# A nanobody against a thioesterase domain: reading the interface one swap at a time

The surface this nanobody covers has two main parts: a stretch of loop near the target's N-terminus, and a neighboring helical face that carries both aromatic and acidic side chains. The target is a thioesterase domain-containing protein from Alphaproteobacteria, and the binder is a 118-residue VHH.

Target sequence: MSSSDVPEGFVAQNLIDPFEKLVGPIFERDEDGQRVTAFRVDERHLGADGTHIHEGQMMAFADASLGCTAYWDNDHTPCVTLSVQASFLAFPKLGDLVECRARFTRKTRSVLFVEAHFTVAGEPVMTASSLWKVLGAK

Starting binder: QVKLEESGGGLVQAGGSLRLSCAASGRTSSIAISGWFRQTPGKERELVAAINWYNGYTHYADSVKGRFTISRDNAKSTVYLQMNSLKPEDTAVYYCAASKSGRYVDYWGPGTQVTVSS

In silico complex, binder last:
Amino acid sequence: MSSSDVPEGFVAQNLIDPFEKLVGPIFERDEDGQRVTAFRVDERHLGADGTHIHEGQMMAFADASLGCTAYWDNDHTPCVTLSVQASFLAFPKLGDLVECRARFTRKTRSVLFVEAHFTVAGEPVMTASSLWKVLGAK
Amino acid sequence: QVKLEESGGGLVQAGGSLRLSCAASGRTSSIAISGWFRQTPGKERELVAAINWYNGYTHYADSVKGRFTISRDNAKSTVYLQMNSLKPEDTAVYYCAASKSGRYVDYWGPGTQVTVSS
């Protein structure tokens, strides 16, 4: 199963960032007005055992996915990561589709607070919280 | 706020060259990265090349490395794609794209057709 096959109901994001292209493709869909982002675990994402995801890929996906919410759902306002903290609950494996559902917990003019839950087939695998600096805020 | 307009598309024979231009107007100082995507019917858009407006750093899809060159003219707010050694597989609609964040595409041009005949 190729990571480039777009999962049913999803579309691939148009990634212009060279790093996010390396770790993607990243997929998205709408679920009753909420953005769901996803990626499929393939061989490029695996840790030393050749089966389970490397934690760094999960962190990179968290930065990309919570960043989607911080940018798109804040009037397309440029922002940068200040912090991302994650709690790993399970480790996705080769072939898994990792889904992320993120939401604001607070918006201010200069700092955005975003939290997210990550699932594989509906089962929790990670949670994350993050802070984002709004660029150009006064 | 930013409007993008491509030019330079057309029909060319395999092995030939073509130069695309993308003129930006409006609040162009907000653009961090510009690039070119291409799309064939029934497929997703694919990033071809990107350039950072401030430092000139470039990135290319593997399928075009060594054949295509992206460049910028800051005074004209224009980005160029020089396409050499064209192949029939390069046939697509080419879209200019611009990003305020450097991560996500905020602005698209209407697209210009490039057709490479064998």

Every structure and every effect on binding described here is computed, and none is measured. Residues are numbered sequentially along each chain, with no antibody numbering scheme.

In the starting model, the target's Ile16 lies against the binder's Ile33 (CDR1), Ala50 (CDR2), Phe37 and Leu47 (both framework). CDR3 covers the helical face, where the binder's Arg103 forms salt bridges with the target's Glu20 and Asp63, and its Tyr104 rests against Cys68, Tyr71 and Trp72. Each mutant is made from the best design so far and compared with it.

## CDR3 and the helical face

The S34K plus Y104R mutant looks, in prediction, like a much worse binder than the starting design. The binder's Ser34, in CDR1, only grazes the target's Ile16. Tyr104 does far more, since besides its ring contacts it hydrogen-bonds to the backbone of the target's Ala64 and Cys68. The mutant yields no reliable model of the complex, so there are no new contacts to inspect. Both swaps put long, positively charged side chains near largely nonpolar groups, and either could be responsible. Neither is kept.

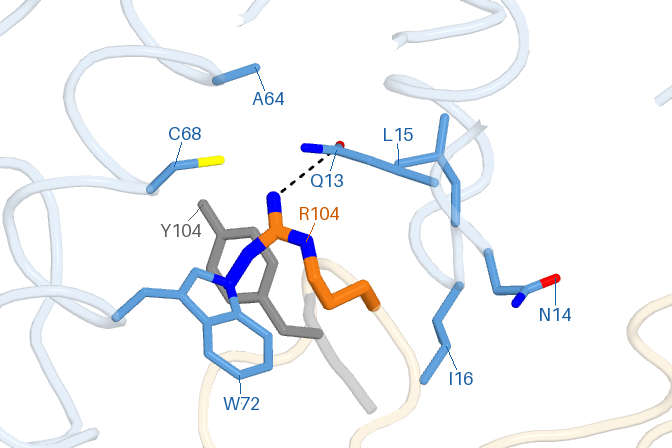
Y104R near the target's Ile16, Ala64, Cys68 and Trp72, with the old side chain in gray, the new one in orange and target residues in blue. Dashes in these pictures mark polar contacts in a single prediction; the discussion ignores those that don't recur across predictions.

For K100L, the predicted result is a loss of binding relative to the starting design. The binder's Lys100, in CDR3, hydrogen-bonds to the backbone of the target's His76, in a loop just past the helix. A leucine side chain cannot donate a hydrogen bond, and the mutant cannot be placed on the target with confidence. The lost bond is one possible reason, and a poor fit for a greasy side chain at this spot is another. Lys100 stays for now.

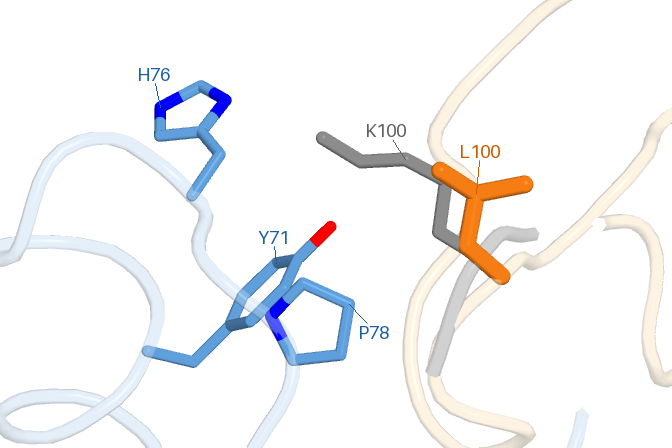
K100L beside the target's Tyr71, His76 and Pro78.

The computed call on Y104H is much worse. Histidine keeps an aromatic ring at this CDR3 position, but the ring is smaller and more polar than tyrosine's, and no dependable binding arrangement emerges. My inference is that it covers the target's Cys68, Tyr71 and Trp72 poorly. Because this is a single swap, it shows that position 104 is sensitive in its own right. The tyrosine is retained.

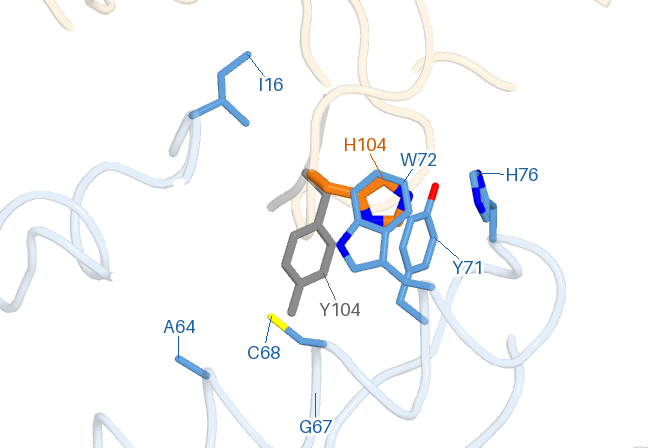
Y104H laid onto the earlier design's pose, with the target's Ala64, Gly67, Cys68, Tyr71 and Trp72.

Put simply, I33L with Y104R is predicted to make the binder stick far less tightly. Leucine is a mild replacement for the binder's Ile33, although its different branching could alter the fit against the target's Ile16. Arginine again replaces the ring at 104 with a flexible, charged chain, and again the complex is too uncertain to read. Y104R is the natural suspect, being common to this mutant and the first, but it is never tested alone. Both swaps are dropped.

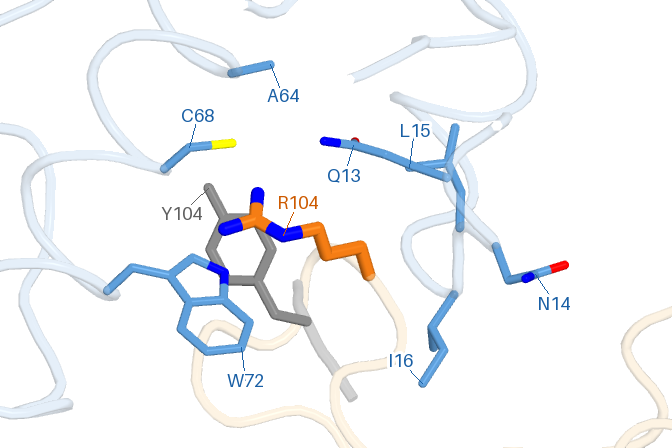
Y104R with the target's Leu15, Ile16, Ala64, Cys68 and Trp72.

## CDR1 and CDR2

Relative to the starting design, A32L is predicted to favor complex formation. Neither alanine nor leucine at this CDR1 position makes a consistent contact with the target. The visible change is elsewhere: the binder's His59, in CDR2, gains a hydrogen bond to the backbone of the target's Ile16. The larger side chain may help settle the binder's own loops, right next to Ile33, though the contacts do not establish that. A32L is carried forward, making this the best design so far.

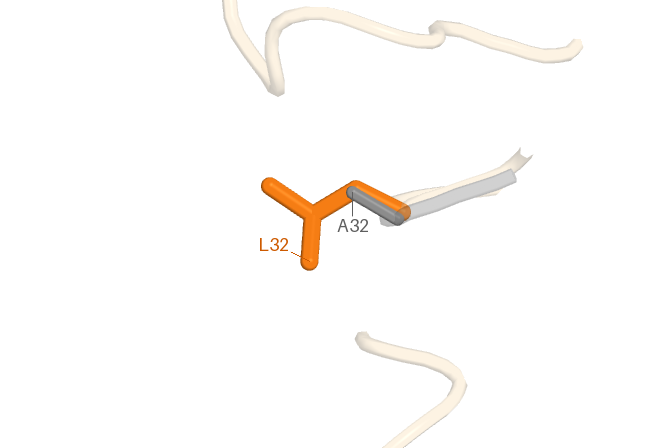
A32L, with no target residue close enough to be drawn.

In the computational screen, T58A is predicted to strengthen binding further. This CDR2 residue is next in sequence to the binder's His59, and it has no lasting contact with the target before or after the swap. Alanine removes a hydroxyl group and a branch close to the backbone, which could change how the segment sits, but the contacts offer no explanation for the gain. The best design so far now carries A32L and T58A.

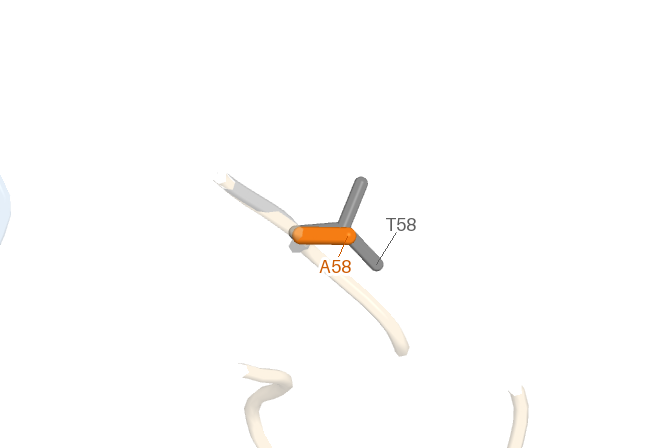
T58A, which has no target residue near enough to show.

## The middle of CDR3 and its neighbors

The G102Y mutant looks like a worse binder in the model than the best design so far. The binder's Gly102 only brushes the target's Ile16 and Asp17, and tyrosine does no more despite its size. Some contacts do appear nearby, with the binder's Tyr104 meeting the target's Gly67 and its Asp106 hydrogen-bonding to His76, so extra contacts evidently do not guarantee a better prediction. Glycine may allow a backbone shape that this loop needs, and it stays.

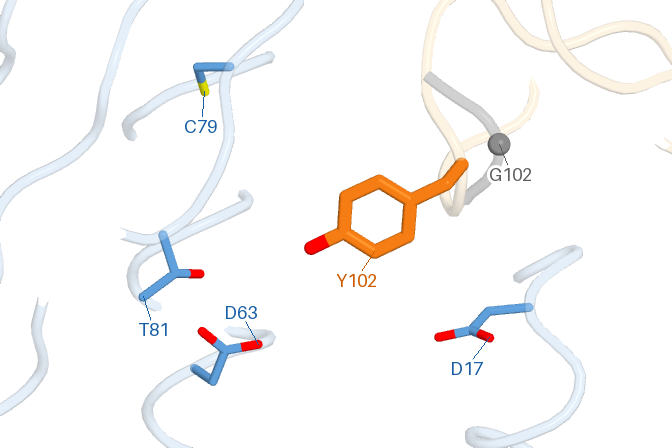
G102Y with the target's Asp17, Asp63, Cys79 and Thr81.

With R103G, predicted binding is about on a par with the best design so far. In that design, the binder's Arg103 forms salt bridges with the target's Asp17 and Asp63, and its backbone hydrogen-bonds to the backbone of Ile16. The glycine mutant docks in a different pose, where the backbone of residue 103 hydrogen-bonds to the target's Lys133. The tie therefore compares two arrangements and says little about what the salt bridges are worth in the original one. R103G is not adopted.

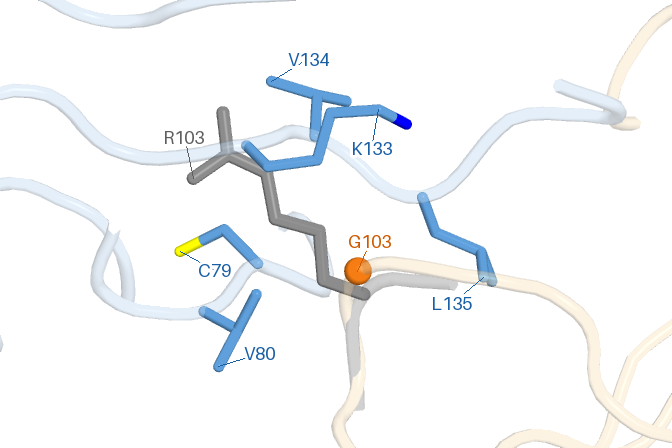
R103G, with the old binder laid onto the new pose, near the target's Cys79, Val80, Lys133, Val134 and Leu135.

For Y104F, the computed call is essentially no difference. Phenylalanine still lies against the target's Cys68, Tyr71 and Trp72, while giving up the contact with Leu15 and the hydrogen bonds to the backbone of Ala64 and Cys68. Elsewhere, the binder's Arg103 gains a hydrogen bond to the backbone of the target's Asp63. The binder's His59, Asp62 and Ser101 lose their contacts with the target's Asp17, Lys21 and Tyr71, respectively.

Set beside the histidine result, this suggests that the six-membered ring matters more than its hydroxyl. With no gain from the swap, Tyr104 remains.

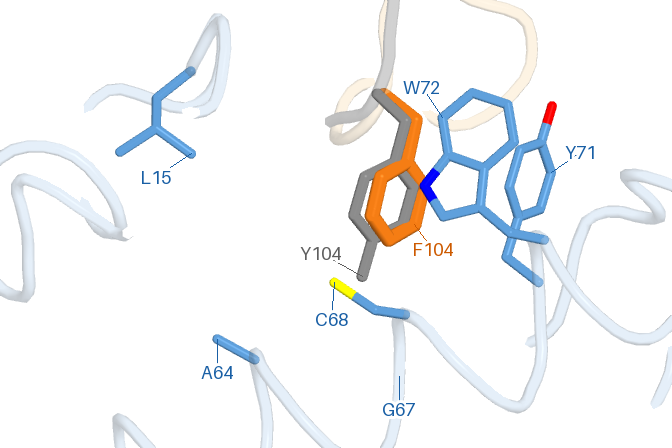
Y104F among the target's Leu15, Ala64, Gly67, Cys68, Tyr71 and Trp72.

## The patches around the target's Tyr71 and Ile16

Taken together, I33E and S101D are expected to make the binder stick less tightly. Glutamate at 33 hardly reaches the target's Ile16, where isoleucine sat snugly, and the binder's Val105 loses its contact with Ile16 too. In CDR3, Ser101 touches the target's Tyr71, and aspartate extends that contact to Pro78. Weaker coverage of Ile16 is a plausible cause, though placing a carboxylate against two rings could also cost something. The effects cannot be separated, and neither swap is kept.

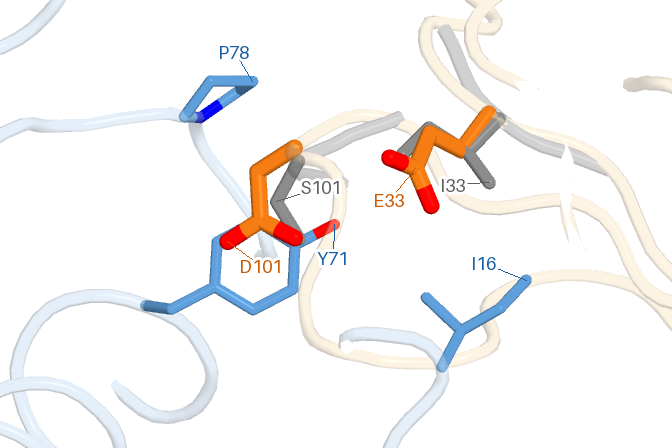
S101D and I33E with the target's Ile16, Tyr71 and Pro78.

Compared with the best design so far, K100D with S101L is predicted to favor complex formation. The binder's Asp100 has no regular contact with the target, so the hydrogen bond from Lys100 to His76 is gone. Leu101 lies against the target's Tyr71 and Pro78, giving those rings a nonpolar partner that should suit them better than serine.

The rest of the interface adjusts. The binder's Leu47 picks up the target's Lys21, and Tyr104 hydrogen-bonds to the backbone of Gly67. Meanwhile, the binder's His59 leaves the target's Asp17, its Asp62 loses the salt bridge to Lys21, and its Arg103 loses the backbone hydrogen bond with Ile16.

Leu101 is the tempting explanation, but the credit belongs to the pair. The bond to His76 is dispensable in this combination, so its loss may not be the whole story for K100L. Both swaps join A32L and T58A in the best design so far.

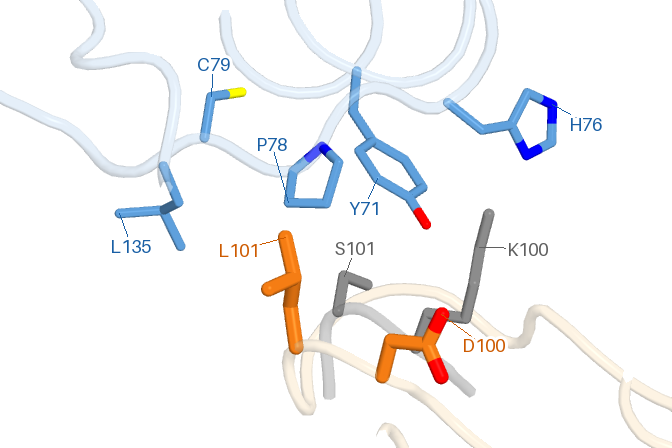
S101L and K100D beside the target's Tyr71, His76, Pro78 and Leu135.

The screen predicts that Y104W weakens binding sharply. At this stage the binder's Tyr104 fits against the target's Gly67, Cys68, Tyr71 and Trp72, with its hydrogen bond to the Gly67 backbone. The tryptophan mutant produces no trustworthy complex. Since phenylalanine is tolerated, the missing hydroxyl is an unlikely cause, and the fused rings are more probably too wide for the site. Tyr104 is kept.

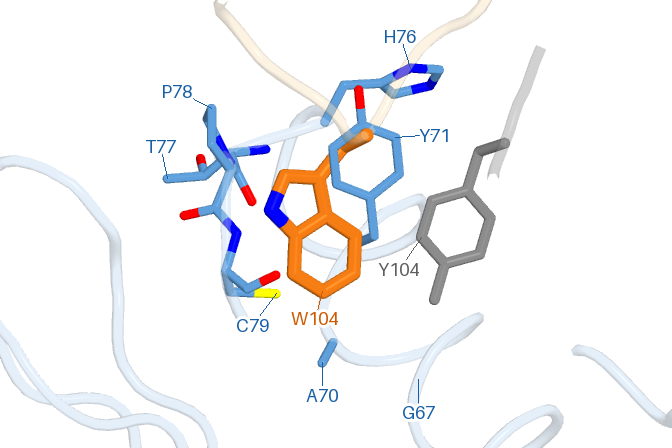
Y104W laid onto the earlier design's pose, near the target's Gly67, Tyr71, His76 and Pro78.

The L101I plus V105Y mutant looks like a far worse binder by computation. These CDR3 residues serve different patches, with Leu101 on the target's Tyr71 and Pro78, and Val105 on Ile16. Isoleucine moves the branch closer to the backbone, while tyrosine adds considerable bulk where other binder side chains already gather. Either might disrupt the fit, and no well-defined complex is available to tell them apart. Both are discarded.

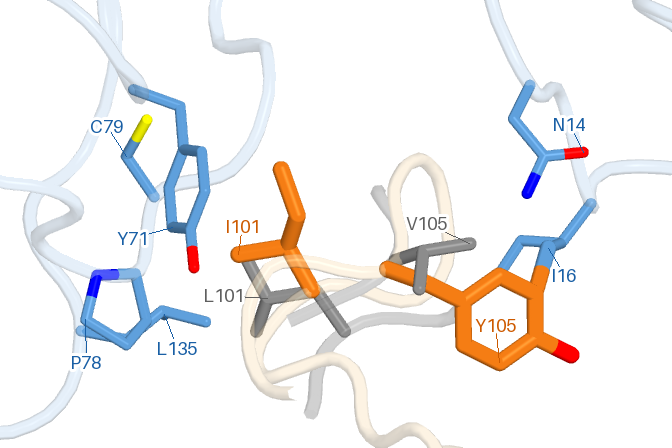
L101I and V105Y with the target's Asn14, Ile16, Tyr71 and Pro78.

For S99V, the result is a large predicted loss of binding. The binder's Ser99, near the start of CDR3, makes only glancing contact with the target's Ile16, yet the valine mutant has no clear docking position. That slight contact does not account for so large an effect. Valine may crowd its neighbors, or the serine hydroxyl may help hold the loop in shape. Ser99 stays.

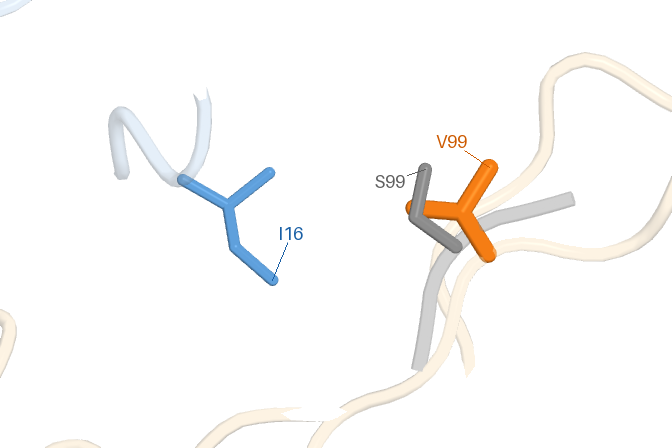
S99V laid onto the earlier design's pose, next to the target's Ile16.

On A50L, the computed call is much worse. The binder's Ala50, in CDR2, already touches the target's Ile16 with just a methyl group. With leucine there, the binder finds no convincing placement. The likely reading is that a longer side chain takes up the room Ile16 needs, however suitable its nonpolar chemistry. Alanine is retained.

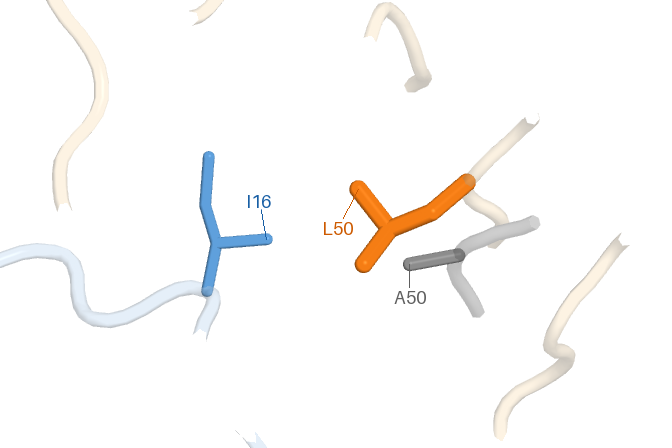
A50L and the target's Ile16.

In short, S99N with Y104G is predicted to make the binder stick much less tightly. Asparagine enlarges the binder's residue 99 beside the target's Ile16, while glycine removes the whole side chain that covers Gly67, Cys68, Tyr71 and Trp72. The modelled complex is too uncertain to interpret. Both positions are sensitive to single swaps, so either could contribute, and neither change is carried forward.

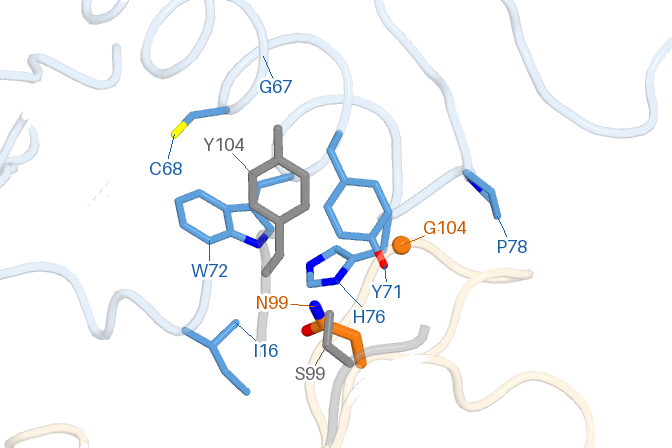
Y104G and S99N laid onto the earlier design's pose, with the target's Ile16, Gly67, Cys68, Tyr71 and Trp72.

## The whole interface

The best design overall carries A32L, T58A, K100D and S101L. It is predicted to bind far better than the starting nanobody, and its interface is modelled with confidence.

Final binder: QVKLEESGGGLVQAGGSLRLSCAASGRTSSILISGWFRQTPGKERELVAAINWYNGYAHYADSVKGRFTISRDNAKSTVYLQMNSLKPEDTAVYYCAASDLGRYVDYWGPGTQVTVSS

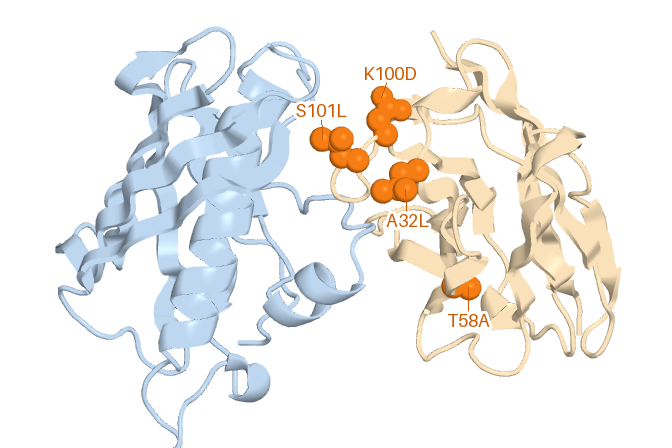
The final complex, with the target in pale blue, the binder in pale orange and the side chains that differ from the start as orange spheres.

The predictions favor a close, mostly nonpolar enclosure for the target's Ile16, supplied by the binder's Ile33, Phe37, Leu47, Ala50 and Val105, with His59 hydrogen-bonding to its backbone. Small residues are preferred at binder positions 50, 99 and 102, where each larger replacement tested alone is predicted to do worse. Leu32 and Ala58 are favored too, without consistent target contacts of their own.

On the helical face, the models favor tyrosine or phenylalanine at 104, against the target's Cys68, Tyr71 and Trp72. Leu101, adopted together with Asp100, covers the target's Tyr71 and Pro78, and the binder's Asp106 hydrogen-bonds to Tyr71. Arg103 complements the target's Asp17, Glu20 and Asp63, although glycine there does about as well in another pose.

The clearest things to avoid, according to these predictions, are histidine or tryptophan at 104, added bulk beside the target's Ile16, and leucine at 100 on its own. Arginine or glycine at 104 and glutamate at 33 also look unpromising, though that evidence comes only from paired swaps.